The target was the DUF951 domain-containing protein from the Terrabacteria group.

Target sequence: MVLEINLGDVVRLKKEHPCGGYDWQVVRLGADIGIKCLKCERRIILARSVFERRVKRFVTRASE

Starting minibinder: GAALRAFAERFAARVFRRIGVDDPALVQIHANYLLKIMYNGGSVNDFFEWVEADVADDPELARRARRVSRQGRREFRRLRRQQ

All structures and outcomes described here were predicted by a model, and none was measured in an experiment.

## Variant 1: R10L

The change R10L was predicted to be harmless. At this position in the binder's first helix, neither arginine nor leucine made lasting contact with the target, which probably explains why trading a charge for a hydrophobic group mattered so little. The starting design remained the best design so far.

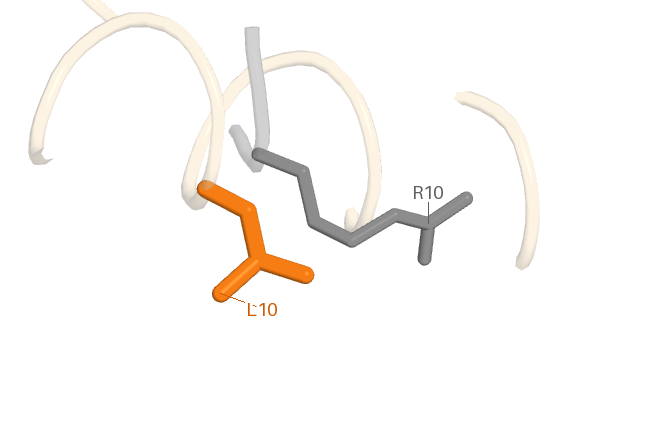
R10L is shown with the old side chain gray and the new one orange; target residues, blue in close-ups, were too distant to be drawn. In every panel, a dashed line is a polar contact in that particular model; a bond that most other predictions lack is treated as absent in the text.

## Variant 2: I19L

With I19L, also in helix 1, the modelled interface was about as good as before. Neither isomer engaged the target steadily. Elsewhere, binder W50 picked up a contact with target K15, but this brought no overall advantage, and I19 was kept.

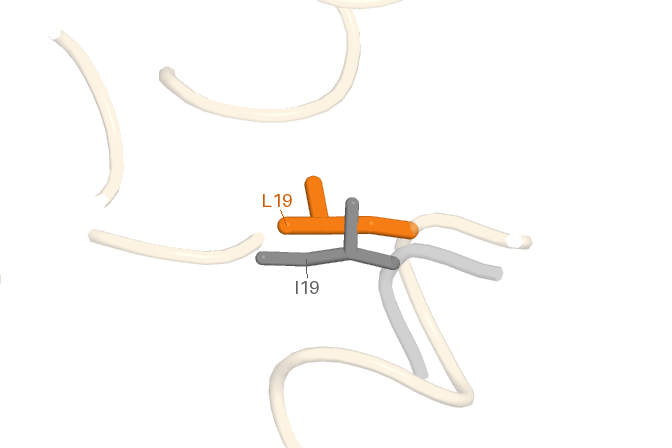
I19L is shown with no target residue near enough to draw.

## Variant 3: W50T

W50T, in helix 3, was predicted to be harmful. The tryptophan had rested against target E16, H17, P18, W24 and I44 and formed a hydrogen bond to the E16 backbone. With threonine, the binder could not be placed reliably. This small, polar side chain presumably covered too little of the surface left by the indole ring, and the change was dropped.

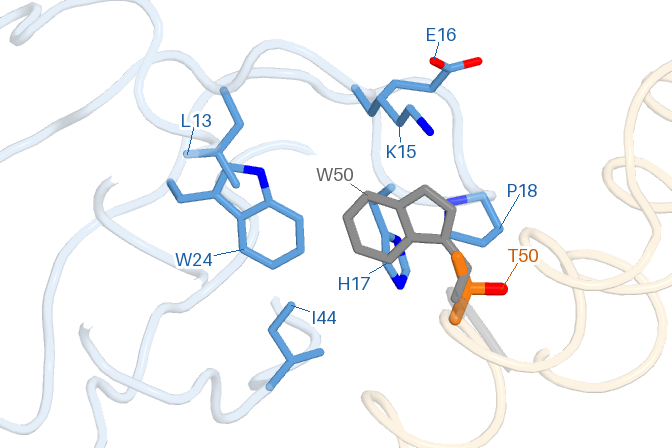
W50T is shown with target L13, K15, E16, H17, P18, W24 and I44.

## Variant 4: W50I

W50I, at the same position, was predicted to be harmless. Isoleucine gave up the hydrogen bond and the contacts with target E16 and W24, but still reached H17, P18 and I44. Meanwhile, binder A53 gained a hydrogen bond between its backbone and that of target I45, and binder D54 settled against target I44. These additions, together with isoleucine's hydrophobic bulk, may have offset the missing ring. With no net gain, W50 stayed.

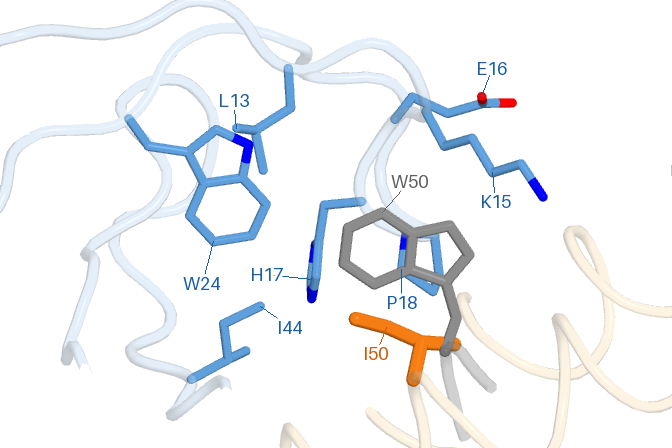
W50I is shown among target L13, K15, E16, H17, P18, W24 and I44.

## Variant 5: K36E

Reversing a charge in helix 2 with K36E gave a predicted loss. The lysine had formed a salt bridge with target E16, whereas the glutamate variant had no dependable binding arrangement. Replacing an attraction with repulsion between two acids was a likely cause. K36 was retained.

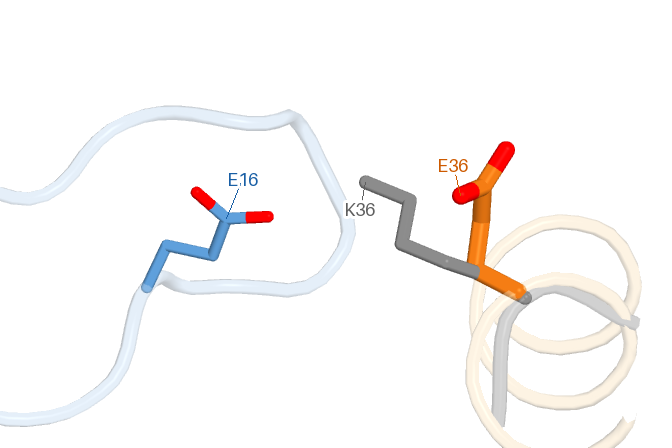
K36E is shown beside target E16.

## Variant 6: D23N

The loop change D23N left predicted binding essentially unchanged. Aspartate and asparagine both only grazed target R42, so the negative charge apparently contributed little at this edge of the interface. The change was not carried forward.

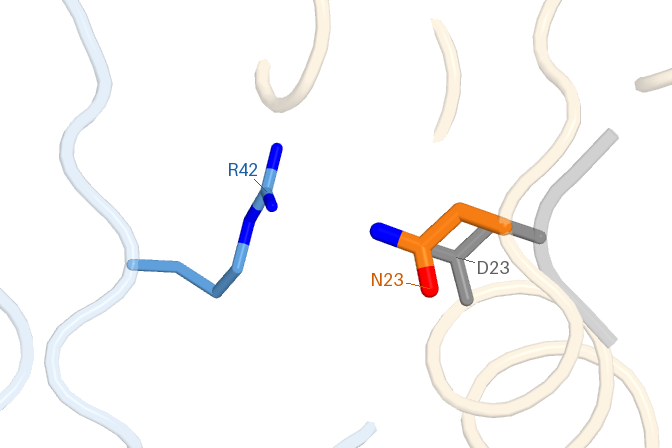
D23N is shown beside target R42.

## Variant 7: W50Q

The modelled interface deteriorated with W50Q. In place of tryptophan's broad contact around target H17 and P18, there was no clearly defined way for the binder to dock. Glutamine can donate a hydrogen bond, as tryptophan does, but probably offered too little nonpolar surface for this patch. W50 remained.

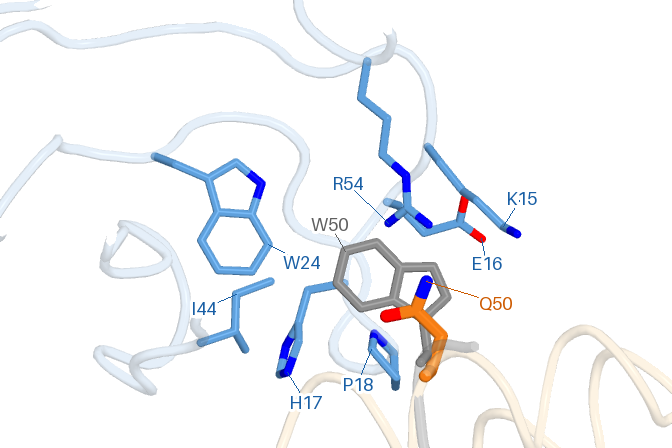
W50Q is shown with target K15, E16, H17, P18, W24, I44 and R54.

## Variant 8: P24S

P24S, at the start of helix 2, produced neither a predicted gain nor a loss. Serine allows the backbone more freedom than proline, but neither residue kept up a contact with the target. The starting design was still the best design so far.

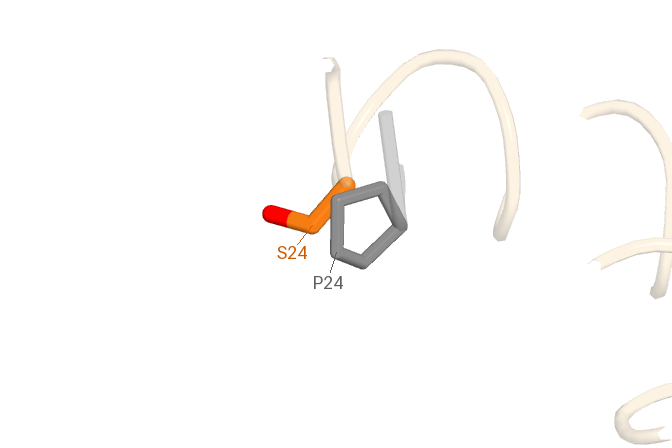
P24S is shown without target residues, as none lay close enough.

## Variant 9: L26K

The variant carrying L26K in helix 2 was predicted to bind more weakly. Leucine had lain against target R42, and with lysine the binder's position became uncertain. An arginine can accept nonpolar packing along its side chain, but a lysine brought alongside probably introduced charge repulsion. L26 was kept.

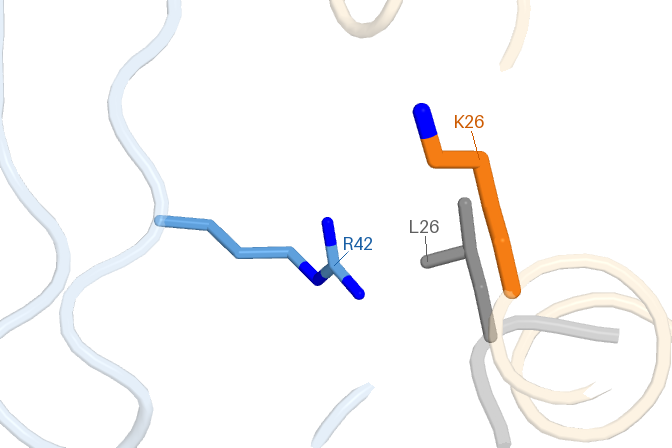
L26K is shown next to target R42.

## Variant 10: D57L

D57L, in the loop after helix 3, gave a large predicted gain. Aspartate had scarcely reached target I45, whereas leucine nestled against both R43 and I45 on a target strand. The two side chains are similar in shape, but a carboxylate is costly to remove from water, and leucine probably made a better partner for I45 and the hydrocarbon portion of R43. A nearby arginine therefore did not necessarily call for an acid. This variant became the best design so far.

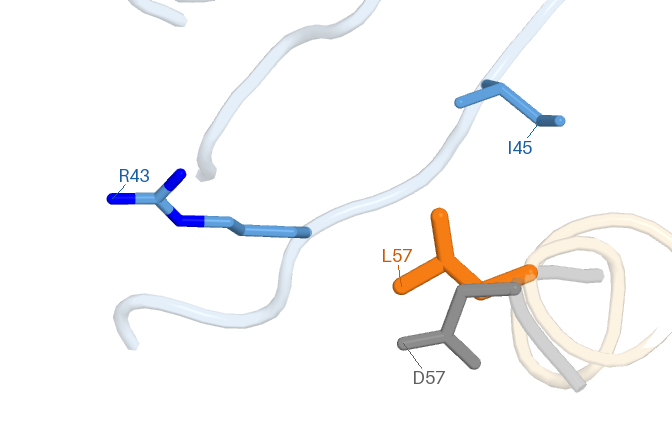
D57L is shown with target R43 and I45.

## Variant 11: I29M

Added to the D57L design, I29M in helix 2 was predicted to be helpful. Isoleucine had touched target P18 and C19; methionine kept both contacts and extended to H17. Binder D54 also regained a salt bridge with target R42 that had been present in the starting design. The longer, unbranched side chain may have followed the contour of the target loop more closely. The change was carried forward.

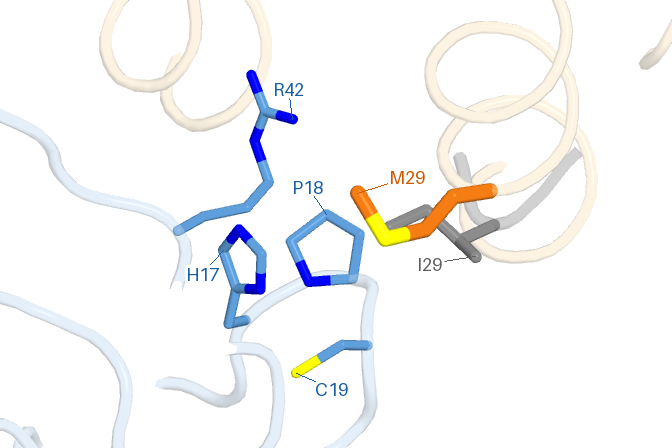
I29M is shown with target H17, P18, C19 and R42.

## Variant 12: W50S

When W50S was made in the design carrying D57L and I29M, the modelled interface deteriorated sharply. Serine touched only target P18, giving up the packing against E16, H17 and W24 and the hydrogen bond to the E16 backbone. Binder D54 also stopped packing against target H17, although binder E49 gained a salt bridge with target K15. Serine was probably far too small to fill the site, and it was not adopted.

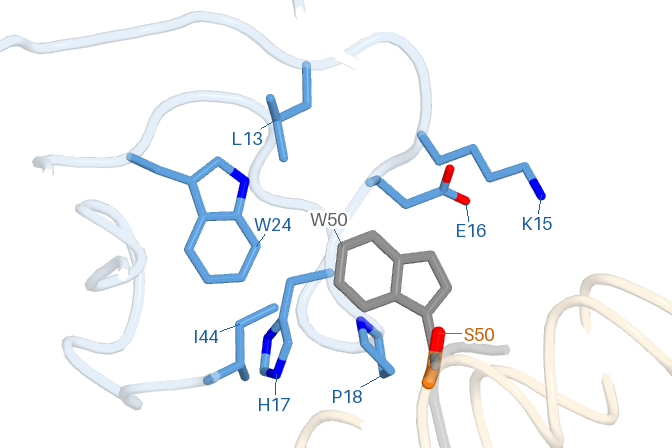
W50S is shown with target L13, K15, E16, H17, P18, W24 and I44.

## Variant 13: W50Q

W50Q, now combined with D57L and I29M, was predicted to be very harmful. Like serine, glutamine kept only the contact with target P18, and binder E49 paired with target K15. Binder M29 lost touch with target H17, and binder D54 lost a backbone hydrogen bond to target R42. These wider losses suggested that tryptophan also helped to seat its neighbors, and it stayed in place.

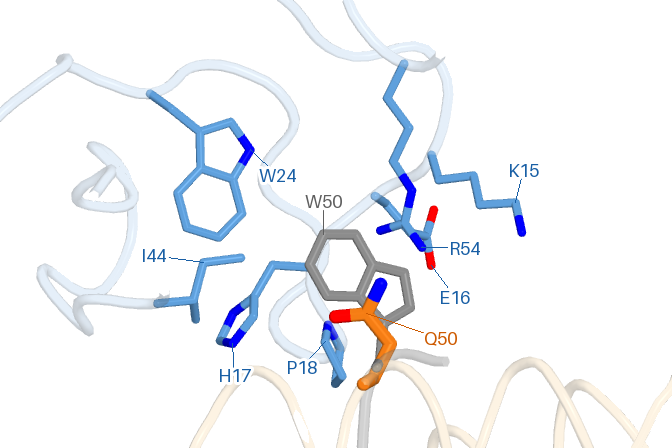
W50Q is shown among target K15, E16, H17, P18, W24, I44 and R54.

## Variant 14: A56S

The modelled interface improved with A56S, in the loop beside binder L57. Alanine had merely brushed target I45, while serine sat against it and formed a hydrogen bond to its backbone. The added hydroxyl probably satisfied an exposed polar group on the strand while needing little extra room. A56S joined D57L and I29M in the best design so far.

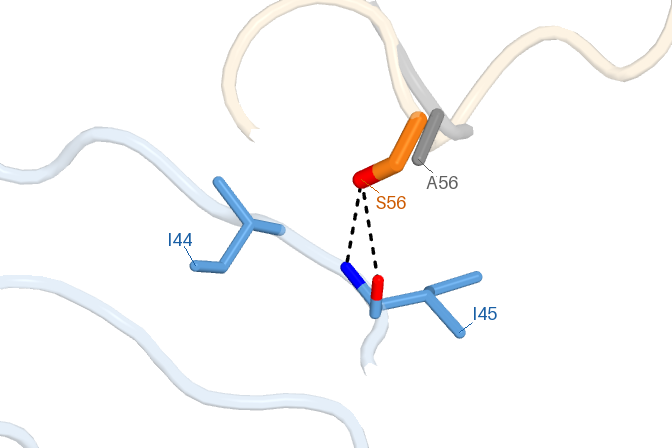
A56S is shown with target I44 and I45.

## Variant 15: D54T

D54T, in helix 3, led to a predicted loss. Aspartate had fitted against target H17 and R42, with a hydrogen bond to H17 and a backbone hydrogen bond to R42. Threonine made only a glancing contact with target I44, and binder M29 also parted from H17. A new salt bridge from binder D23 to target R42 and a contact between binder W50 and target K15 did not make up the difference. The carboxylate seemed better suited to this polar, basic site, and D54 was retained.

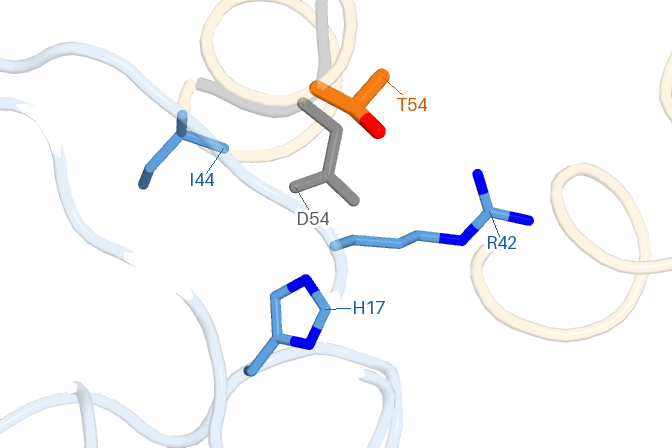
D54T is shown with target H17, R42 and I44.

## Variant 16: W50V

With W50V, the binder was predicted to bind much more weakly. Of tryptophan's partners, valine reached only target P18. Binder M29 again lost target H17, while binder Y33 gained packing against target E16. Hydrophobic character alone was apparently insufficient without enough reach. The slightly larger isoleucine had been tolerated, though in the starting design, so size may not have been the whole explanation. The change was discarded.

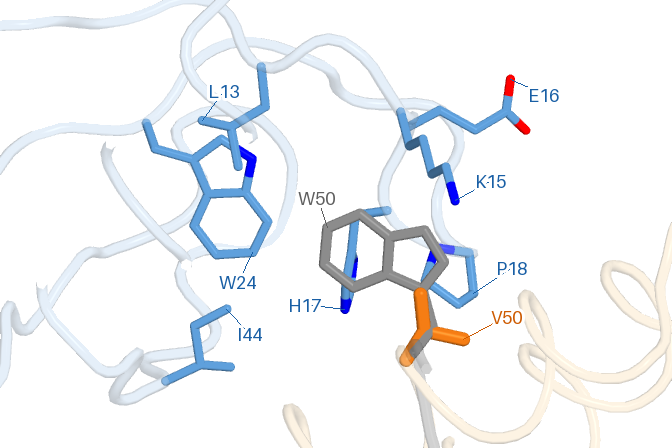
W50V is shown with target L13, K15, E16, H17, P18, W24 and I44.

## What the predictions favored

The best design overall was variant 14, which combined I29M, A56S and D57L and was predicted to bind far more tightly than the starting design.

Final sequence: GAALRAFAERFAARVFRRIGVDDPALVQMHANYLLKIMYNGGSVNDFFEWVEADVSLDPELARRARRVSRQGRREFRRLRRQQ

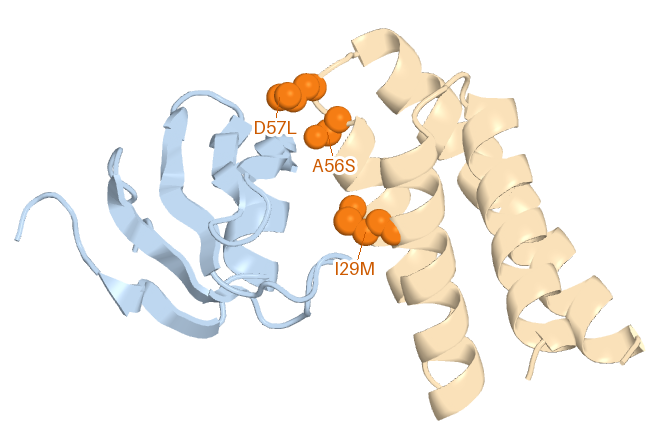
The final complex is shown with the target pale blue, the binder pale orange and the side chains changed by I29M, A56S and D57L as orange spheres.

The predictions favored a binder that covered both the target loop from K15 to C19 and the target strand from R42 to I45. Against the loop, they favored a bulky hydrophobic residue at binder position 50, where tryptophan supplied broad packing and a hydrogen bond, and isoleucine was the only tolerated replacement among those tried. They also favored flexible methionine at 29, reaching target H17, and a positive charge at 36, opposite target E16.

Along the strand, the preferred binder residues were nonpolar leucines at 26 and 57, a small hydrogen-bonding serine at 56, and aspartate at 54, linking target H17 and R42. Binder H30, Y33 and A53 added packing, and D46 and E49 formed salt bridges with target K15 and R54, respectively, but these positions were never varied.

The predictions argued against small or polar residues at binder position 50, against threonine at 54 or aspartate at 57, and against placing like charges opposite target E16 or R42. The changes tried at binder positions 10, 19, 23 and 24, which had little or no contact with the target, offered no predicted benefit.